Recognizing BlaI, a transcriptional regulator from Actinomycetes, poses a problem of mixed chemistry. The site considered here offers a helical face of threonine, leucine and tyrosine side chains, partly polar and partly greasy, beside strands and a loop that carry lysine and arginine. A binder has to meet both kinds of surface at once.

The target sequence was: MKRLGDLEAEVMNVLWQCDRPQSVHDLRERMADRNPAYTTILTVVTHLHEKGWVERTKQSRAYLYSPVQSRAEATSQALREILDTSTDSAAVLMHFAKTVTDDELDALRGNLPDANR

The starting binder, a nanobody of 124 residues, was: DVQLVESGGGLVQPGGSLRLSCAYSGSLSGFYEIDWYRQAPGKERELVAGILILADSSADSTNYADSVKGRFTISRDSAKNTVYLQMNSLKPEDTAVYYCNANDMLEPDGDDYWGQGTQVTVSS

Predicted starting complex, target first:
């Protein structure tokens, strides 16, 4: 996936908060405090689609957009890419491991059946 | 109002190629989509390919039905107000009347505009 600009990231954050696909009209309503123009949001979601961040389905005359990946999945992929481009990924992982919270450690353990660590 | 004229249909053997043209005229906003639909006898009209044109973007955004991906290519010539559908590796199941459609992305409740259609027949 390609990197996002600021408004693109805001639209993705809004989409990740939704439980169903959204139209440009729906997105504008959810972003009303910024008052974005319809054409601006249409262009942003079209770019997000071309970058592989959203999928879309045409219903009647409007597209409905949804994320290709969950927020957790997209964040995990970004972290993997950072590690893959690091010249010393082991050192990065050692430093990151010092910051892992108890809740994060519990979540990791919950994905290993019969394991206590 | 918008007028659409399709051309380029005909009879072709399986594996052959055709290029359809859709010449459009009239007033469209800077944010519109030109679509190709097709309808085989006894079937519902289905979307084949579309090209979304945005005035504030340098690149057009295309989409294709799964059945035609890799074989069909939609493109446009903005100087001539014409959209093309290049159809390669044609199969008998591509036989249909092909229609051009225009819709204004800024007027979701507005009218769609349709051409008269052009027949494509793929037969040995």
């Amino acid at each position: 996936m390609k990197r996002l600009g600021d408004l693109e990231a805001e639209v993705m954050n809004v989409l990740w908060q939704c439980d169903r696909p959204q139209s440009v009209h729906d997105l504008r309503e959810r972003m009303a405090d910024r008052n974005p123009a319809y054409t601006t949001i249409l262009t942003v979601v079209t770019h997000l689609h071309e970058k592989g961040w959203v999928e879309r389905t045409k219903q009647s005359r409007a597209y409905l957009y949804s994320p290709v990946q969950s927020r957790a999945e997209a964040t995990s992929q970004a972290l993997r890419e950072i590690l893959d481009t690091s010249t010393d990924s082991a050192a990065v992982l050692m430093h990151f491991a010092k910051t892992v919270t108890d809740d994060e450690l519990d979540a990791l353990r919950g994905n290993l059946p019969d394991a206590n660590r | 109002d918008v007028q659409l004229v399709e051309s380029g249909g005909g009879l072709v053997q399986p594996g052959g190629s055709l290029r359809l043209s859709c010449a459009y005229s009239g007033s469209l906003s800077g944010f519109y989509e030109i679509d190709w639909y097709r309808q085989a006898p006894g079937k519902e009209r289905e979307l084949v390919a579309g090209i979304l044109i945005l005035a504030d973007s340098s690149a057009d955004s295309t989409n294709y039905a799964d059945s035609v991906k890799g074989r069909f290519t939609i493109s446009r010539d903005s100087a001539k107000n014409t959209v093309y559908l290049q159809m390669n590796s044609l199969k008998p199941e591509d036989t249909a009347v092909y229609y051009c459609n225009a819709n204004d992305m800024l007027e979701p409740d507005g009218d769609d505009y349709w051409g008269q259609g052009t027949q494509v027949t793929v037969s040995s």

Residues are numbered sequentially along each chain, without an antibody numbering scheme. All structures were generated by modelling, and all effects on binding were predicted from them rather than measured.

At the outset, the binder's Phe31 in CDR1, Leu52 and Leu54 in CDR2, and Met105 and Leu106 in CDR3 covered the helical face. Its Glu33, Asp35 and Asn103 converged on target Lys58, while the CDR3 backbone and Asp112 held target Arg61. A script chose the changes, applying each set to the running best.

In the first trial, the predicted effect of Phe31His, Tyr32Phe, Asn103Gln and Met105Arg on binding was a reduction. Binder His31 kept target Thr39 but lost Leu42, and Gln103 gave up the hydrogen bond to target Lys58. The new Arg105 bonded to the backbone of target Arg61 but brought a positive charge close to Lys58. Repulsion may have contributed, although no change was isolated.

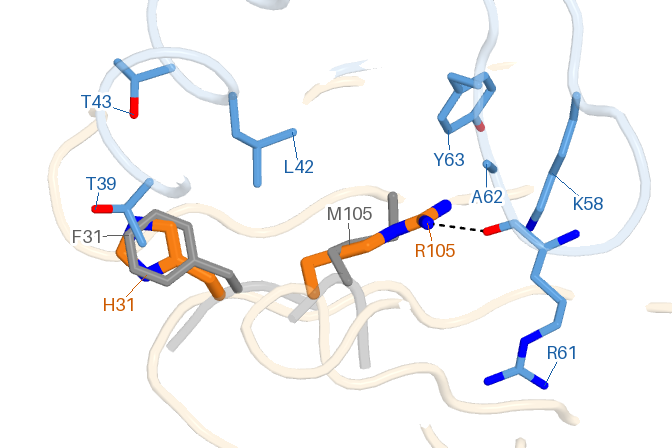
Met105Arg and Phe31His are shown near target Thr39, Leu42, Lys58 and Tyr63, with old side chains gray, new ones orange and target residues blue. The close-ups each come from a single predicted structure, whose polar contacts are dashed; only those that persist from model to model count as bonds in the text.

Under Glu33Gln, Asp35Lys, Asn103Gln and Gly110Leu, the modelled interface became far weaker. The variant could not be placed reliably on the target. Both binder carboxylates that had paired with target Lys58 were gone, one replaced by a positive charge, so lost charge complementarity was a plausible cause.

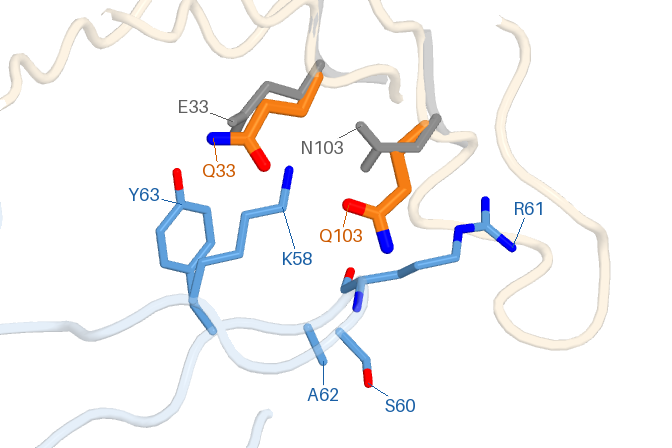
Glu33Gln and Asn103Gln are laid onto the earlier design's pose beside target Lys58, Arg61 and Tyr63.

When the Asp35Gly, Leu54Met, Asp104Tyr and Leu106Gln variant was set against the running best, its computed binding was inferior. Position 35 lost its salt bridge to target Lys58, although binder Tyr37 supplied a hydrogen bond there. Met54 missed target Leu42, and Gln106 left target Tyr38 and Thr39. Either the ionic or the packing losses could have been responsible.

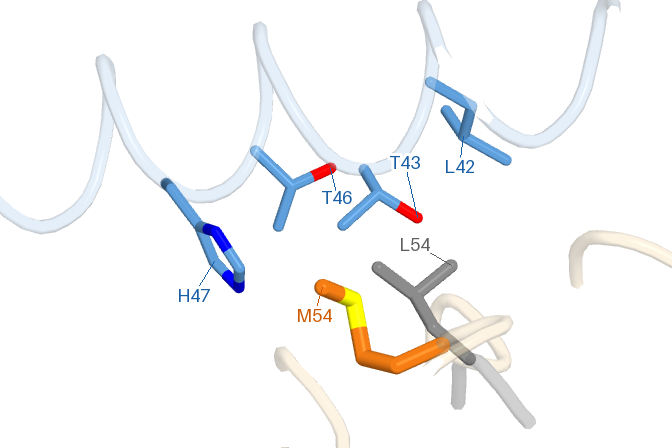
Leu54Met is shown against target Leu42, Thr43 and Thr46.

With Phe31Met, Leu52Tyr, Asn103Asp and Leu106Ile, predicted recognition of the target was much poorer. The original side chains had rested on the target's helical face or, at position 103, bonded to its Lys58. No dependable arrangement emerged to show which replacement mattered.

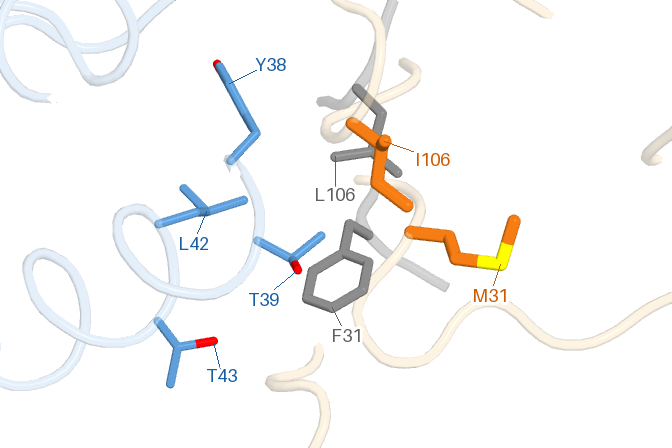
Leu106Ile and Phe31Met appear beside target Tyr38, Thr39 and Leu42.

The Leu106Asn variant probably bound worse, according to the prediction. Leucine had lain against target Tyr38 and Thr39, whereas asparagine only grazed Thr39. Binder Leu54 and Asp56 also lost contact with target Leu42 and Thr43, respectively. An amide is costly to take out of water without a hydrogen-bond partner, which may explain its poor fit here.

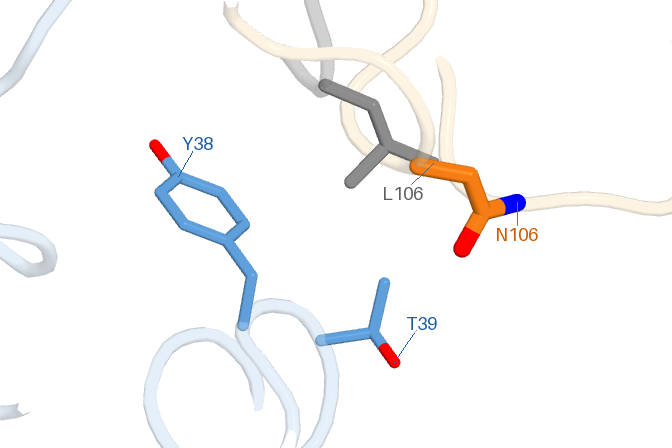
Leu106Asn is shown with target Tyr38 and Thr39.

When the binder took on Phe31Leu and Asp111Met, its expected engagement with the target was impaired. Phe31 had covered target Thr39 and Leu42, while Asp111 had only brushed target Arg61. The variant's placement was uncertain, so contacts could not explain the decline.

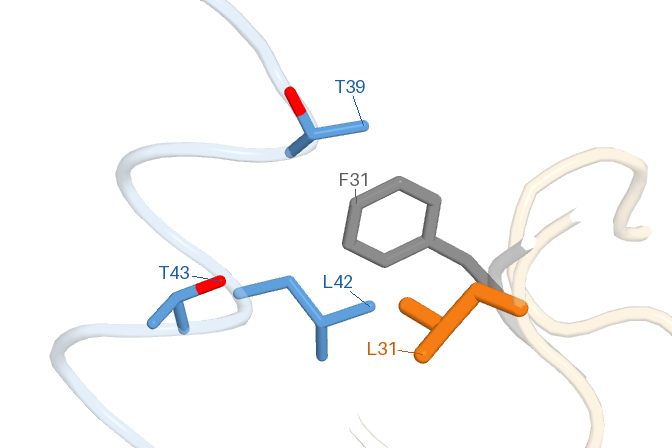
Phe31Leu is shown near target Thr39, Leu42 and Thr43.

The effect of Leu106Tyr, judged against the running best, was a reduction in predicted binding. The model did not settle on a bound geometry. A rigid phenol ring may have been too large for the space that leucine occupied beside target Tyr38 and Thr39. The starting design remained the running best.

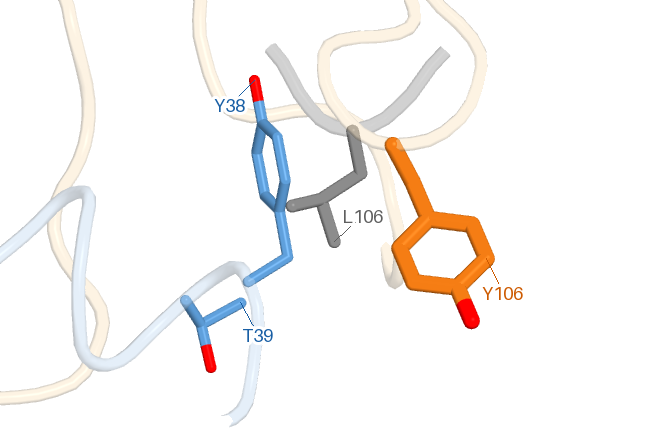
Leu106Tyr appears next to target Tyr38 and Thr39.

Under Leu106Ile and Asp109Trp, the modelled interface became stronger, and both changes were carried forward. Isoleucine preserved the packing on target Tyr38 and Thr39. Where binder Asp109 had scarcely reached target Arg61, tryptophan lay against both Arg61 and Ala62. An indole offers a broad surface well suited to arginine, which made it the likelier contributor, though neither change was tested alone.

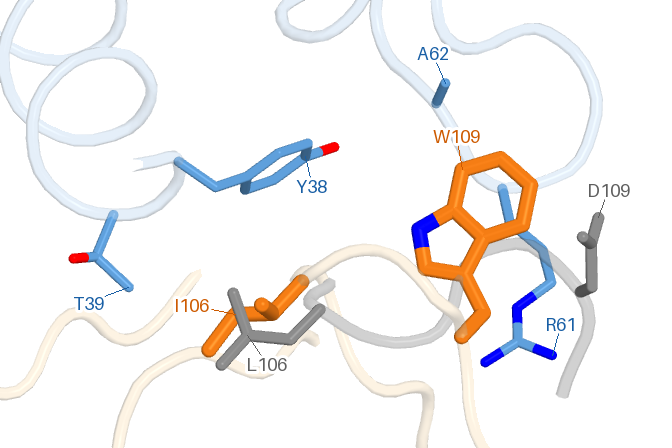
Leu106Ile and Asp109Trp are shown with target Tyr38, Thr39, Arg61 and Ala62.

Set against this new running best, the Asn103Gln variant was superior in computed binding, and the change was kept. Glutamine retained the hydrogen bond to target Lys58 while also bonding to and resting against target Arg61. Its extra methylene presumably let it span the two basic residues. The same change had appeared in losing combinations, where its companions or the different CDR3 background may have obscured its value.

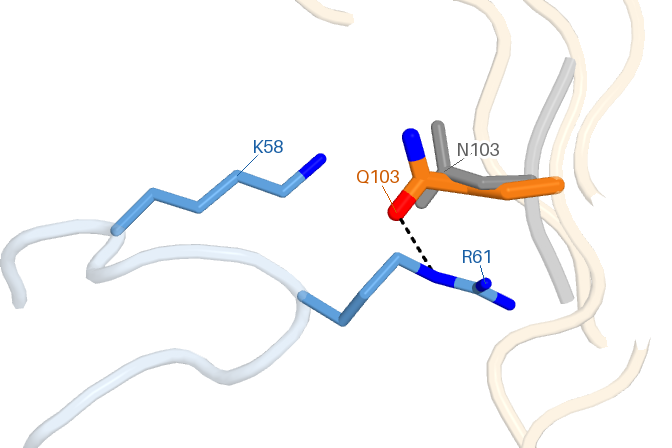
Asn103Gln is shown with target Lys58 and Arg61.

In the Phe31His, Ala55Gly, Ile106Ala and Asp112Glu variant, predicted recognition was better, and all four changes entered the running best. Binder Asp112 had by then been only marginally in touch with target Arg61; the longer glutamate packed against it and formed a salt bridge. His31 maintained contact with target Thr39 and Leu42, and position 55 still had no steady partner. Ala106 largely withdrew from target Tyr38 and Thr39, but binder Pro108 settled on Tyr38, and binder Ser58 gained a hydrogen bond to target His47. The salt bridge was an attractive explanation, but the credit could not be divided.

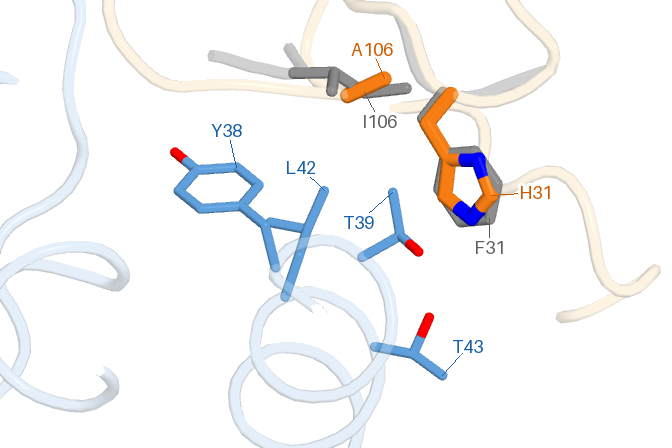
Phe31His and Ile106Ala appear beside target Tyr38, Thr39 and Leu42.

The Asp35Glu, Leu52Ile, Asp56Glu and Glu112Thr variant was predicted to bind far worse. Binder Glu35 still paired with target Lys58, but Thr112 could not sustain the salt bridge to target Arg61. Ile52 contacted target Tyr63 in place of Thr46, and binder Leu54 and Ser58 lost target Leu42 and His47, respectively. Both the missing charge and the disturbed CDR2 may have counted.

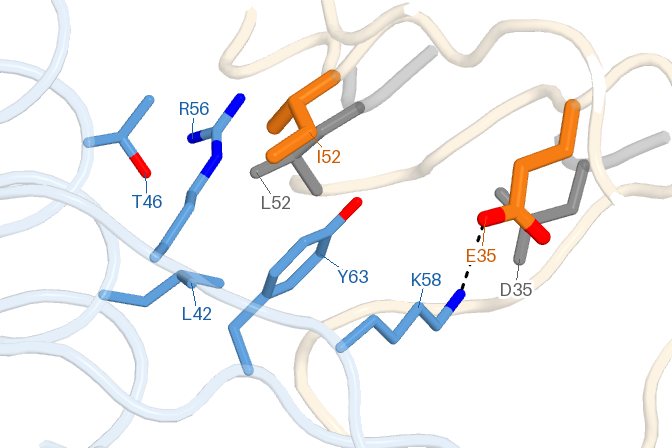
Leu52Ile and Asp35Glu are shown among target Thr46, Lys58 and Tyr63.

When the binder took on His31Ala, its expected engagement was roughly preserved, and the running best kept histidine. Alanine gave up the ring's packing on target Thr39 and Leu42, retaining only a glancing contact with the latter. That packing apparently contributed little net benefit in this design.

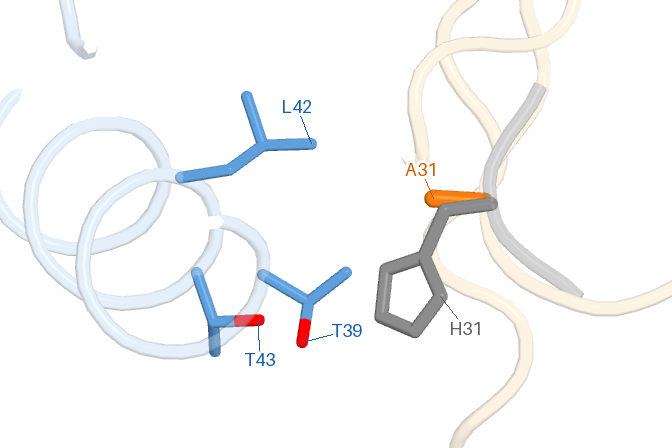
His31Ala is shown near target Thr39, Leu42 and Thr43.

The predicted effect of His31Gly on binding was a large reduction. Glycine, like alanine, left target Thr39 and merely skimmed Leu42, so the contacts did not explain the difference. Lacking a beta carbon, glycine permits more backbone conformations and may have loosened CDR1 near the acidic residues that held target Lys58.

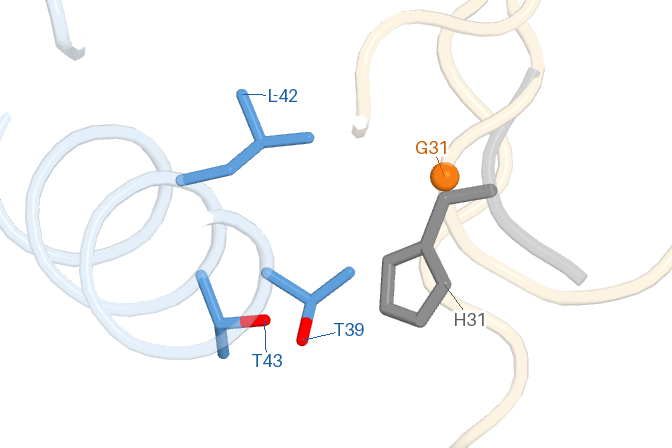
His31Gly is shown near target Thr39, Leu42 and Thr43.

Under His31Thr, Leu54Met, Ala106Leu and Gly110Gln, the modelled interface became much weaker. Binder Leu54 had spanned target Leu42, Thr43 and Thr46, but methionine kept only Thr43. Thr31 made little contact, and although Leu106 reached target Thr39, binder Glu112 lost its salt bridge to target Arg61. Methionine had again covered less of the helix than branched leucine, suggesting a poorer shape match.

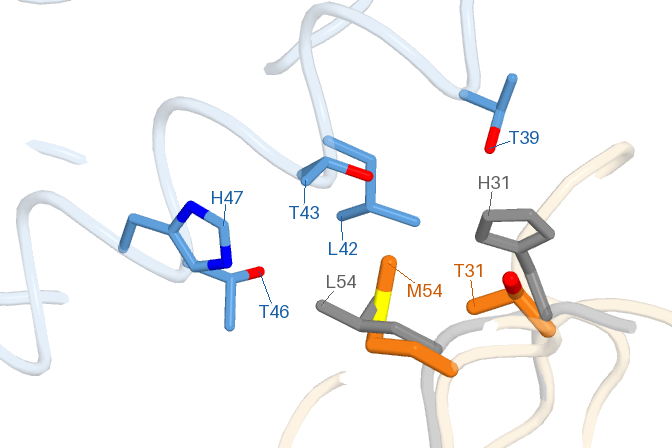
Leu54Met and His31Thr appear against target Thr39, Leu42, Thr43 and Thr46.

Compared with the running best, the Leu52Asp, Ala106Trp, Glu107Pro and Gly110Ser variant was far inferior in computed binding. Its contacts could not be established. A carboxylate where leucine had met target Thr46 could have carried a desolvation cost, while the other changes might have crowded or reshaped CDR3.

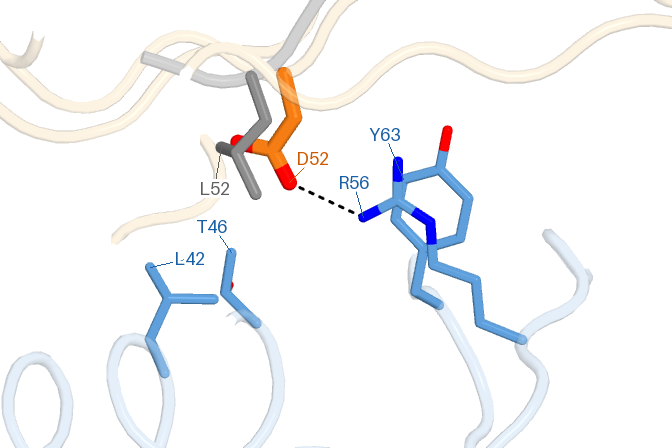
Leu52Asp is shown with target Leu42, Thr46, Arg56 and Tyr63.

With Asp35Asn and Leu54Gly, predicted recognition was much poorer, and no trustworthy complex was obtained. These changes removed a charge that had paired with target Lys58 and the side chain that had covered target Leu42, Thr43 and Thr46. Either loss might have sufficed.

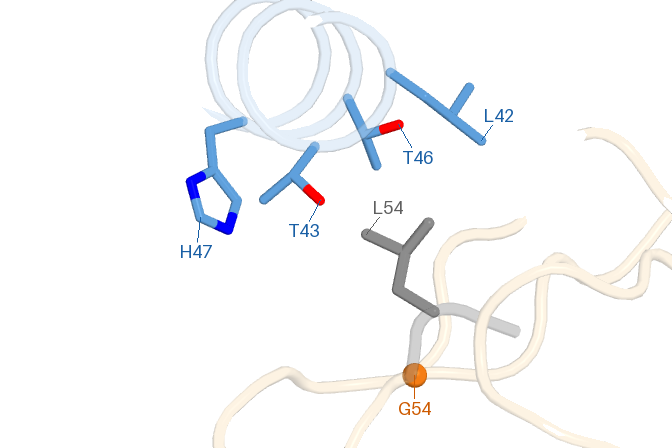
Leu54Gly is shown opposite target Leu42, Thr43 and Thr46.

The Leu54Tyr, Ser58Asp, Met105Phe and Gly110Ala variant was expected to bind far worse. In the running best, these binder positions had engaged the target's Leu42 to Thr46 patch, His47, Tyr63 and Arg61, respectively. The new rings may have crowded the interface, but without a well-defined bound structure this remained conjecture.

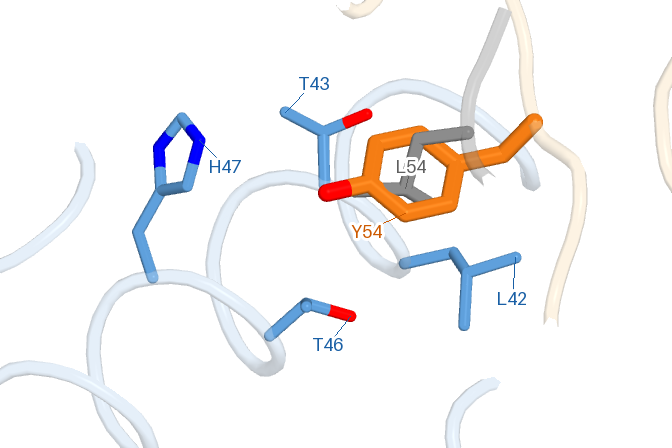
Leu54Tyr appears beside target Leu42, Thr43, Thr46 and His47.

The overall best design carried Phe31His, Ala55Gly, Asn103Gln, Leu106Ala, Asp109Trp and Asp112Glu. Its predicted binding was far better than that of the starting design, and its interface was modelled with moderate confidence.

Its sequence was: DVQLVESGGGLVQPGGSLRLSCAYSGSLSGHYEIDWYRQAPGKERELVAGILILGDSSADSTNYADSVKGRFTISRDSAKNTVYLQMNSLKPEDTAVYYCNAQDMAEPWGDEYWGQGTQVTVSS

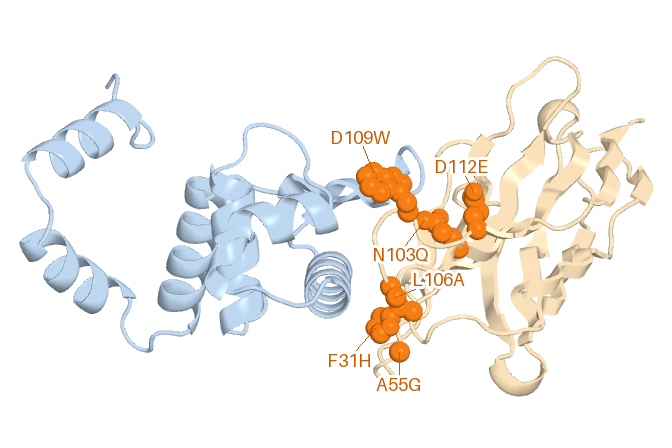
The whole final complex is shown with the target pale blue, the binder pale orange and the side chains that differ from the start as orange spheres.

Taken together, the predictions favored a binder that surrounded the target's Lys58 and Arg61 with acidic and hydrogen-bonding groups. Binder Glu33 and Asp35 paired with the lysine, while Glu112, Trp109 and the Gly110 backbone were the preferred neighbors of the arginine. Glutamine at binder position 103 linked the two and was the only change to improve predicted binding on its own. Combinations that removed the charge at 33, 35 or 112, or placed a positive charge near target Lys58, fared poorly.

On the helical face, the predictions favored moderate nonpolar side chains, particularly leucines at binder positions 52 and 54, although these were only ever replaced alongside other changes. Position 106 accommodated leucine, isoleucine or alanine, and position 31 could exchange its ring for a methyl group. The substitutions most directly disfavored were asparagine or tyrosine at 106 and glycine at 31.